Researcher: The binder covers a largely hydrophobic patch of strands and bordering loops on a C1q domain-containing protein from Flavobacteriales.

The target sequence is: MKQILFITLCLFSKSAAFAQVGINTSLPLASLQIDAKNSINPESGVGLGVPVIDQFPKENPTKDQHGMLIYLRNTQDTNAEGYYYWDGFENHWEYIVDFKSMGLDTSKTIVSGTQFTPNNMGGVPGVDSRIVPFSSINSLDPSFILSSGGLKVGKTSIYYLSFSGGVSKSADNFVYSYKTEILINGISNSNLTSTNSAPGGAQNGRSATFYIASIISLQKDDVITIKTTKTAGQSSIISVDTPYTLTLINMN

The starting minibinder is: SSDNERAMERAARNPRALGVYLQYLADLAQFSPDPDARRQALEDLGALARRVLEVERPASRRRSLSEIKSVGRRRMGVTVHVRDGEVTIEEH

Backbone model:
């Protein structure tokens, strides 16, 4: 009887030696299973932390480490931040793509305004200018700050920068022309300019549009402002009365 | 070396940069008031596609140029050809 009980206990012990690890589960269905204690109201510590690294190892992993998982906290401009696994057959780190990694929504900063009058009172072509006012910012990164009509860049990176909108003009027989410039720290660049005209005519609501788009390297604390300058025309009442936006999308 | 060249190289290797650069080129092609900028954006789309396909091309596979299939898009005065890991753009 004692020998049968001992053999039975050894058989149960042998079953328990599957080397499975259950965290918050007594019935793991994998070598490692981590359950939430409360899936409806989870604690902030619910999850698996993987190694977080700032660059890939200088020495490549071996083929036997195929599928090894890391998180790259990207400070380099050549690799995306995110989860990678080691592809031991192709000898490279393979990026695991999600919606954030596609760079479409979470790295975007949008600065907008709804109304602006460039110059409606005659002024001197080439001299009369205004800074475009912005009143709102939408950014998931709080280091991007709108202040005094300028966007302060929160991170050094390469960006897709765009500015778009339109102006409308009261009916008269005069053409009004203006130049729109995106300034980086107050400095103009020919790749960041657009020249536009609002045509003459007897109909109210005549308009012109402006569109500037560029790929540009920016540094943390760079300040982006928009300047409009009258280039031609007589006195007219002109307003920017459509929504206008400055968009900055991080390519990291 | 321009920021555009650096951005294109990143787009060929980085899915996040690829998405952003594609949006930039698509926006230029659709919304730029400058016809030369629109045409250049389409050429840059072709160049980007070629670099992406070249990077992902299996080293062990060889393809004959005679097996290239032409895929045309004519709506914007441009035909895009995709051939055996290569993309070319033809303007009309």
């Amino acid at each position: 009887m004692k020998q049968i009980l001992f053999i039975t206990l050894c058989l149960f012990s042998k079953s328990a030696a599957f080397a499975q690890v259950g965290i918050n589960t007594s019935l793991p269905l994998a070598s490692l299973q981590i359950d939430a204690k409360n899936s409806i109201n989870p604690e902030s510590g619910v999850g698996l932390g993987v190694p977080v690294i700032d660059q890939f190892p200088k020495e490549n992993p071996t083929k036997d480490q195929h599928g090894m998982l890391i998180y790259l906290r990207n400070t380099q401009d050549t690799n995306a931040e995110g989860y990678y696994y080691w592809d031991g057959f192709e000898n490279h780190w393979e990026y695991i793509v999600d919606f954030k990694s596609m760079g479409l929504d979470t790295s975007k900063t949008i600065v907008s305004g709804t109304q602006f009058t460039p110059n409606n009172m005659g002024g001197v072509p080439g001299v009369d200018s205004r800074i475009v006012p912005f009143s709102s910012i939408n950014s998931l990164d709080p280091s991007f700050i709108l202040s005094s009509g300028g966007l302060k860049v929160g991170k050094t990176s390469i960006y897709y920068l765009s500015f778009s909108g339109g102006v409308s003009k009261s009916a008269d027989n005069f053409v009004y022309s203006y130049k729109t410039e995106i300034l980086i720290n107050g400095i103009s660049n020919s790749n960041l300019t657009s020249t536009n005209s609002a045509p003459g005519g007897a109909q109210n609501g005549r308009s012109a549009t402006f569109y500037i788009a560029s790929i540009i390297s920016l540094q943390k604390d760079d300040v982006i402002t928009i300047k409009t300058t009258k280039t031609a025309g007589q006195s007219s009442i002109i307003s920017v009365d459509t929504p206008y936006t400055l968009t900055l999308i991080n390519m990291n | 070396s321009s920021d555009n060249e650096r951005a294109m190289e990143r787009a060929a290797r980085n899915p996040r940069a690829l998405g952003v650069y594609l949006q930039y080129l698509a926006d230029l092609a659709q919304f730029s008031p400058d016809p030369d900028a629109r045409r250049q954006a389409l050429e840059d789309l072709g160049a980007l596609a070629r670099r992406v396909l070249e990077v992902e091309r299996p080293a062990s596979r060889r393809r004959s140029l005679s097996e290239i299939k032409s895929v045309g898009r004519r709506r914007m005065g441009v035909t895009v050809h995709v051939r055996d890991g290569e993309v070319t753009i033809e303007e009309h």

How do they meet?

Modeller: The binder's first two helices lie across target Y160, I215, I249 and M251. All structures and binding effects here are computed predictions, not experimental measurements. Each variant is compared with the reference, the best design so far.

Researcher: What does R16H do to the binder?

Modeller: R16, in helix 2, lies against target S101, M102, G103 and N252, and hydrogen bonds to S101, S107 and N252. The mutation is expected to hurt. No reliable pose emerges, but the shorter histidine may be unable to span that network.

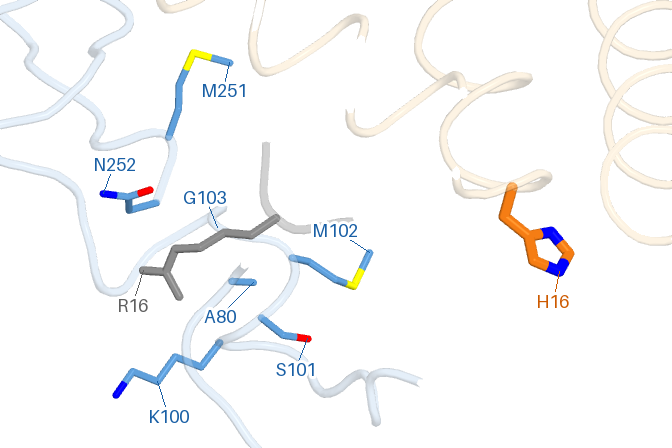
R16H near target S101, M102 and N252, with the old side chain gray, the new one orange and target residues blue. In every panel, a dashed line is a polar contact in that particular model; some don't hold up in repeat predictions, and the text doesn't count them.

Researcher: And D3E+A17V?

Modeller: Binder D3 contacts target I215 through S217 and hydrogen bonds to S217, while A17 rests on target M251. Computed binding goes down. Both side chains grow, which could crowd the interface, but the placement is too uncertain to say.

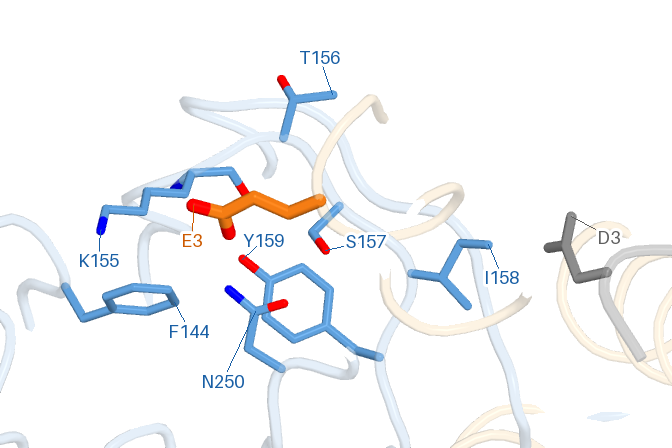
D3E near target T156, S157 and I158.

Researcher: What about V20F?

Modeller: Binder V20 nestles among target Y160, I249 and M251. The variant is predicted to bind worse. Its pose is unreliable, though a phenyl ring is plausibly too big for that space.

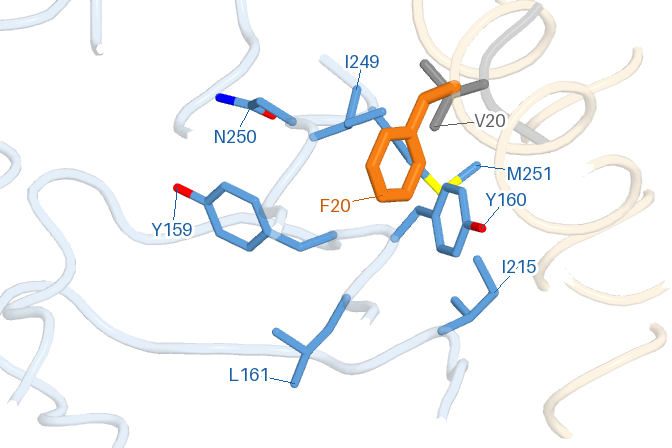
V20F among target Y160, I215 and I249.

Researcher: How does R10W+R16K+D27E fare?

Modeller: Besides R16, this replaces binder R10, which touches target T78 and hydrogen bonds to N252, and D27, which hydrogen bonds to target Y160. The modelled interaction gets weaker. With three polar contacts altered and no dependable pose, the cause is unclear.

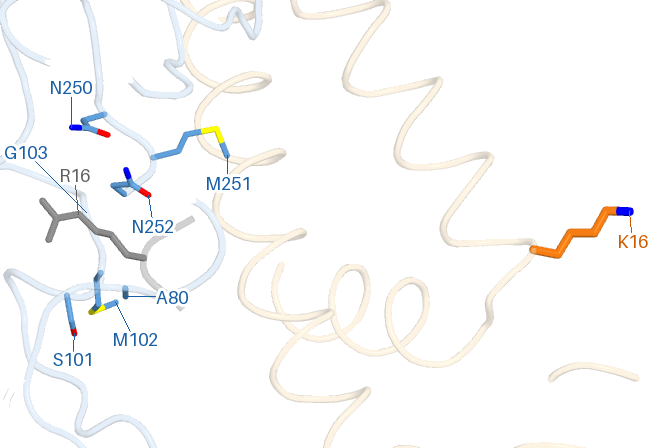
R16K near target S101, M102 and N252.

Researcher: And N4P+R10F+R16Y?

Modeller: Binder N4 only grazes target I215, and both arginines hydrogen bond to target N252. The combination is predicted to be deleterious. It has no convincing pose; losing the arginines' bonds is one possible reason.

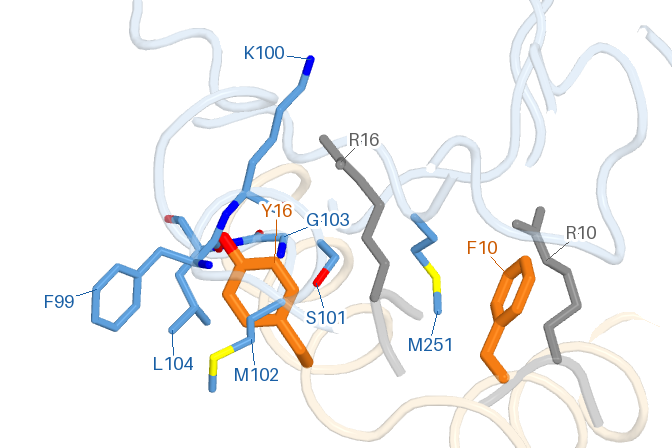
R16Y and R10F, with target S101, M102 and M251.

Researcher: What happens with N14Y+Y21F+L28F?

Modeller: Binder N14 touches target A80, Y21 lies across target I215 and M251, and L28 brushes target Y211 and A213. This set is expected to hurt. Its placement is uncertain, leaving the loss unexplained. The starting design is still the reference.

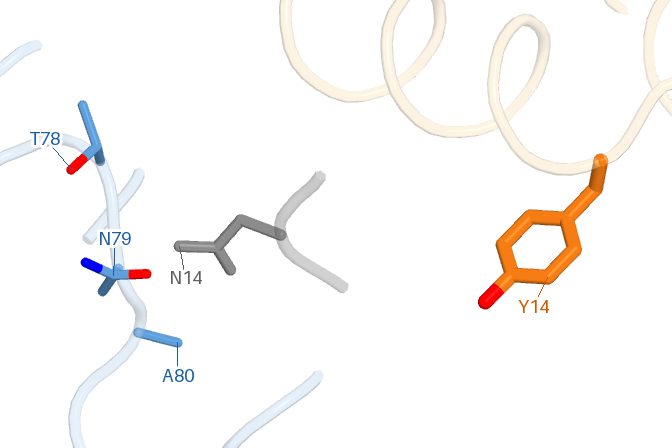
N14Y beside target T78, N79 and A80.

Researcher: What about E67Y?

Modeller: Binder E67, in helix 4, has no stable target contact. Computed binding goes up sharply, and this variant becomes the reference. The pose shifts, yet the tyrosine has no stable contact either, so direct interactions do not explain the gain. Exchanging a charge for an aromatic ring may change how the binder settles.

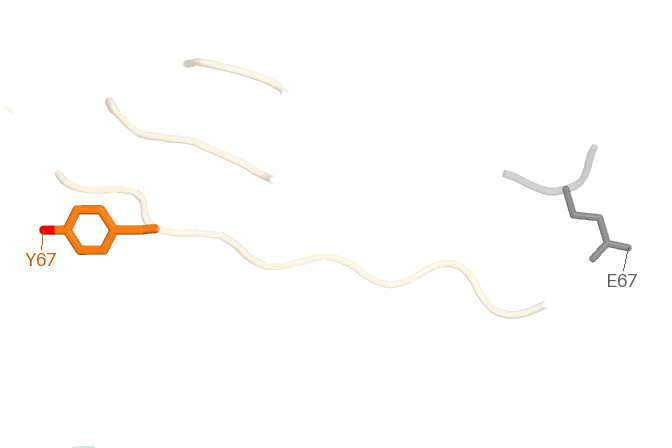
E67Y, with no target residue near enough to draw.

Researcher: From there, R16H+R62Q?

Modeller: Binder R16 now touches target N252 and hydrogen bonds to its backbone, while R62 has no persistent partner. The variant is predicted to bind better, and both mutations are kept. H16 sits against target M102 and M251 and hydrogen bonds to the N250 backbone; Q62 stays free. Binder R10 gains contacts with target M251 and N252, and D27 a hydrogen bond to target Y211. Histidine may suit the shifted pose better than the original one, though its effect cannot be separated from that of R62Q.

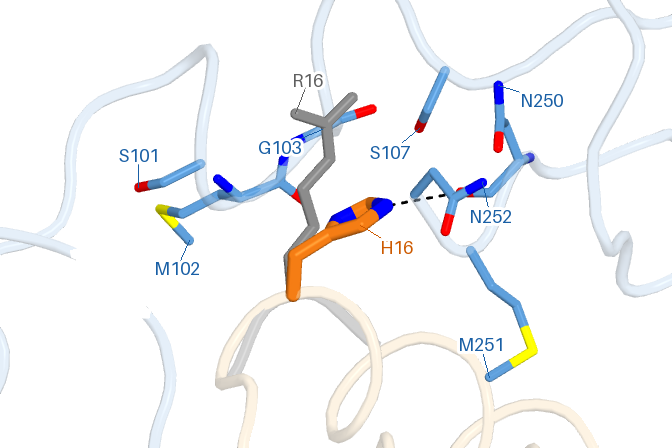
R16H near target M102, N250 and M251.

Researcher: And K69R?

Modeller: Binder K69, in helix 4, makes no lasting target contact. The modelled interaction gets weaker, so the reference stands. Arginine finds no partner either. Binder D3 regains target I215, but the contacts just gained by R10 and D27 disappear, suggesting an indirect effect.

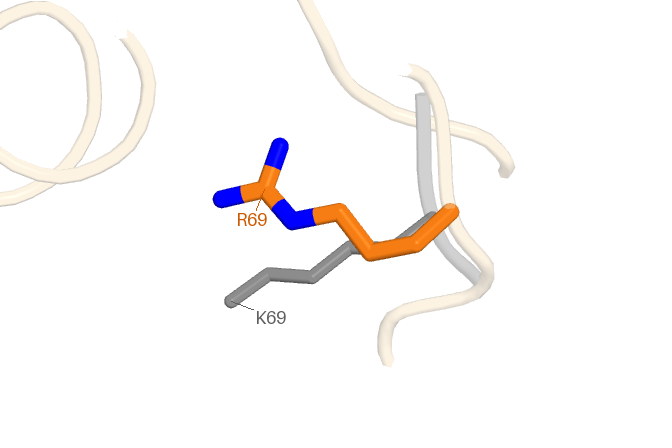
K69R, with no target residue within drawing range.

Researcher: What does R10L+R57S+K69R do?

Modeller: Binder R10 hydrogen bonds to target N252 and the M251 backbone, while R57 and K69 have no stable partners. The trio is predicted to be beneficial and gives the new reference. In a shifted pose, L10 packs against target M251, R69 forms a salt bridge with target E94, and S57 stays free. Binder D3, H16 and A17 pick up target I215, D105 and M251, respectively. Leucine suits methionine's nonpolar surface, and the shift may bring R69 within reach of E94, but no single mutation can be credited.

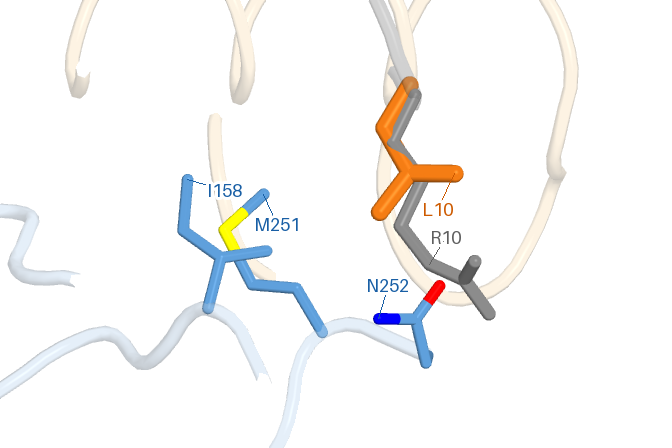
R10L near target I158, M251 and N252.

Researcher: How about N4K+F31M?

Modeller: Binder N4 skims target I215, and F31 leans on target Y211. The pair is predicted to be neutral and is not kept. Lysine and methionine make those same contacts, so the ring at 31 seems dispensable. Elsewhere, gains at target M102 and D77 accompany losses at D105 and Y211.

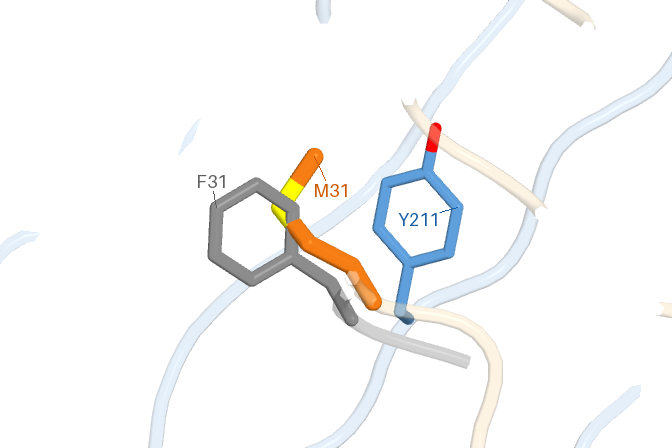
F31M beside target Y211.

Researcher: And M8I+F31L?

Modeller: Binder M8 has no regular target contact, and F31 meets target Y211. Computed binding stays about level, leaving the reference unchanged. I8 remains free and L31 still covers Y211, apparently supplying enough nonpolar surface.

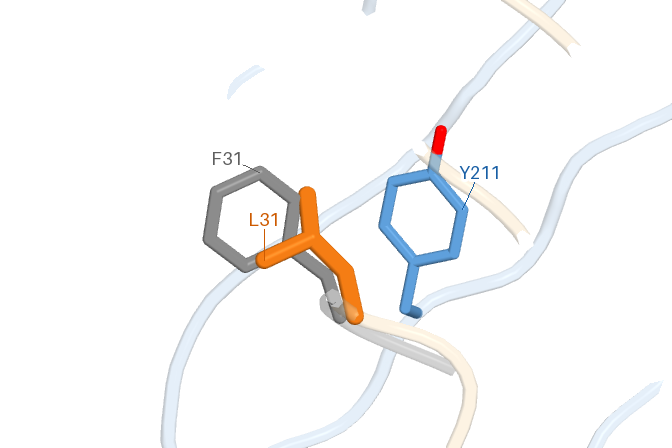
F31L next to target Y211.

Researcher: What about L28K+P33V+P58K?

Modeller: Binder L28 grazes target A213, P33 rests on target Y211, and P58 brushes target T78. The variant is predicted to bind much worse. The pose moves: K28 and V33 only skim target Y211 and N196, respectively, and K58 has no stable contact. Binder H16 loses target D105, and A59 and Q62 lose target N79. Removing two rigid prolines may loosen the binder, or a charge at 28 may suit its hydrophobic surroundings poorly.

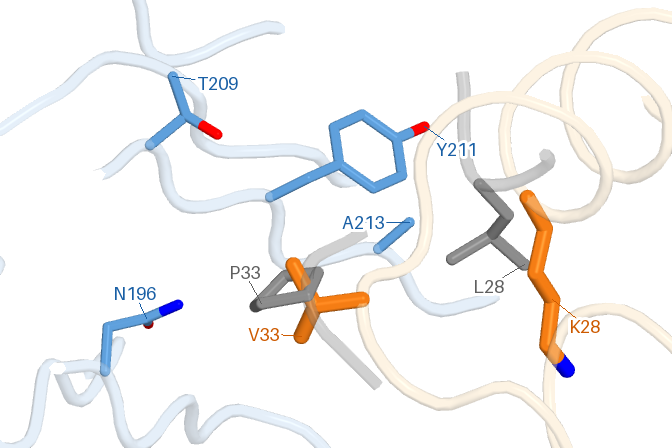
P33V and L28K near target N196, Y211 and A213.

Researcher: And Y21L?

Modeller: Binder Y21 spans target I215 and M251. The modelled interaction gets much weaker. Leucine hardly reaches M251, the pose shifts, and binder A7, H16 and P33 lose target I215, D105 and Y211, respectively. Tyrosine's size and flat shape probably let it bridge the two hydrophobic side chains and steady the interface.

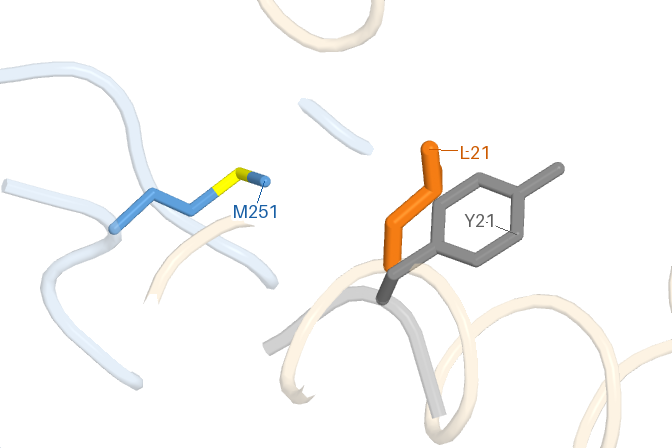
Y21L near target M251.

Researcher: What does F31L do alone?

Modeller: It replaces the binder's ring against target Y211. Computed binding is essentially unchanged, and the reference holds. Leucine keeps that contact, and binder P15 gains target M102. Nonpolar contact at 31 appears sufficient without aromatic stacking.

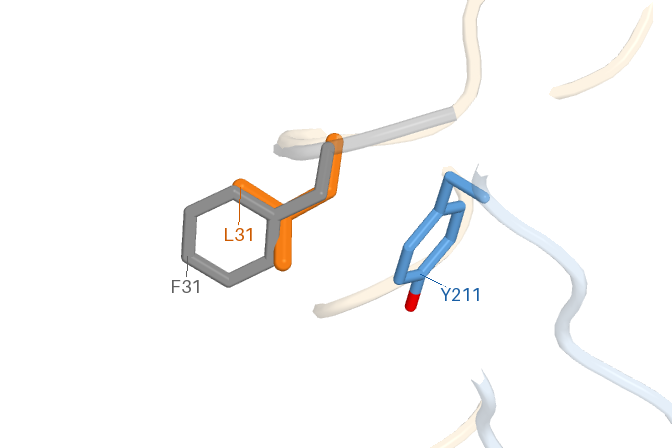
F31L against target Y211.

Researcher: And V20A+Y21W+R69L?

Modeller: Binder V20 touches target Y160, I249 and M251, Y21 bridges target I215 and M251, and R69 pairs with target E94. This is expected to hurt badly. In a shifted pose, A20 keeps all three neighbours, but W21 holds only I215 and L69 loses the salt bridge. Binder D27 also loses its packing against target Y160. Thinner central packing and the missing charge pair could both contribute.

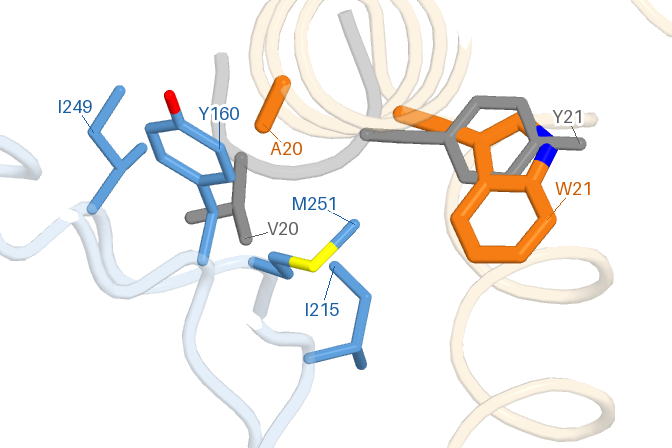
V20A and Y21W among target Y160, I215, I249 and M251.

Researcher: What about Q23L+D44N+S70A?

Modeller: Binder Q23 lies against target Y160, while D44 and S70 lack stable contacts. The set is predicted to be neutral and is not adopted. L23 keeps Y160, N44 stays free, and A70 grazes target V97. Binder Y67 gains hydrogen bonds to target D98 and S101, while Q62 and P33 lose contacts, so the changes may cancel.

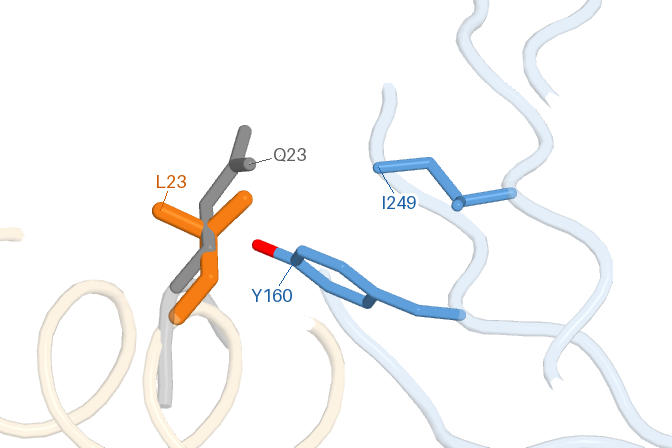
Q23L near target Y160 and I249.

Researcher: Which design comes out best overall?

Modeller: The one carrying R10L+R16H+R57S+R62Q+E67Y+K69R. It is predicted to bind far better than the start, with a confidently modelled interface.

Its sequence is: SSDNERAMELAARNPHALGVYLQYLADLAQFSPDPDARRQALEDLGALARRVLEVESPASRQRSLSYIRSVGRRRMGVTVHVRDGEVTIEEH

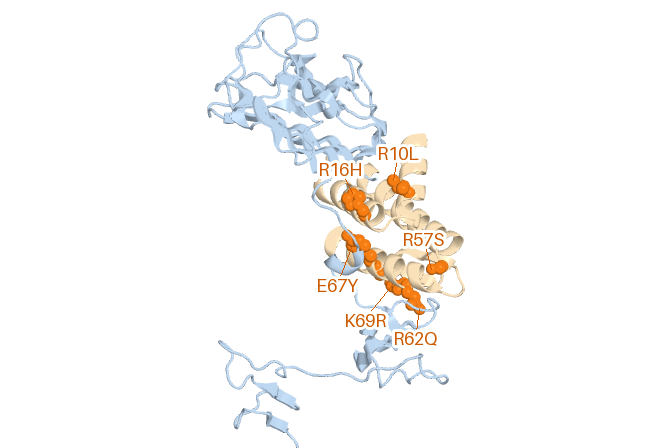
The final complex, with the target pale blue, the binder pale orange and side chains that differ from the start as orange spheres.

Researcher: So what does this target want from a binder?

Modeller: The predictions favor close hydrophobic packing over target Y160, I215, I249 and M251. On the binder, that means a compact valine at 20, tyrosines at 21 and 24, alanines at 7 and 17, and leucine at 10. Around them, binder D3 and R6 hydrogen bond to target S217, D27 to target Y160, and H16 to the target backbone at D105 and N250. Against target Y211, phenylalanine, leucine and methionine serve about equally at binder position 31.

Helix 4 supplies a second patch. In the final pose, binder Y67 packs against target V97 and M102, Q62 hydrogen bonds to target N79 and Y84, and S66 and R69 engage target E94. Nearby, binder H81 and R83 meet target E90.

The predictions argue against a bulky ring at binder position 20, replacing Y21, or losing both prolines while adding a charge at 28. They also caution against judging a mutation out of context: R16H and K69R are each predicted to hurt when introduced alone, yet both belong to the best design.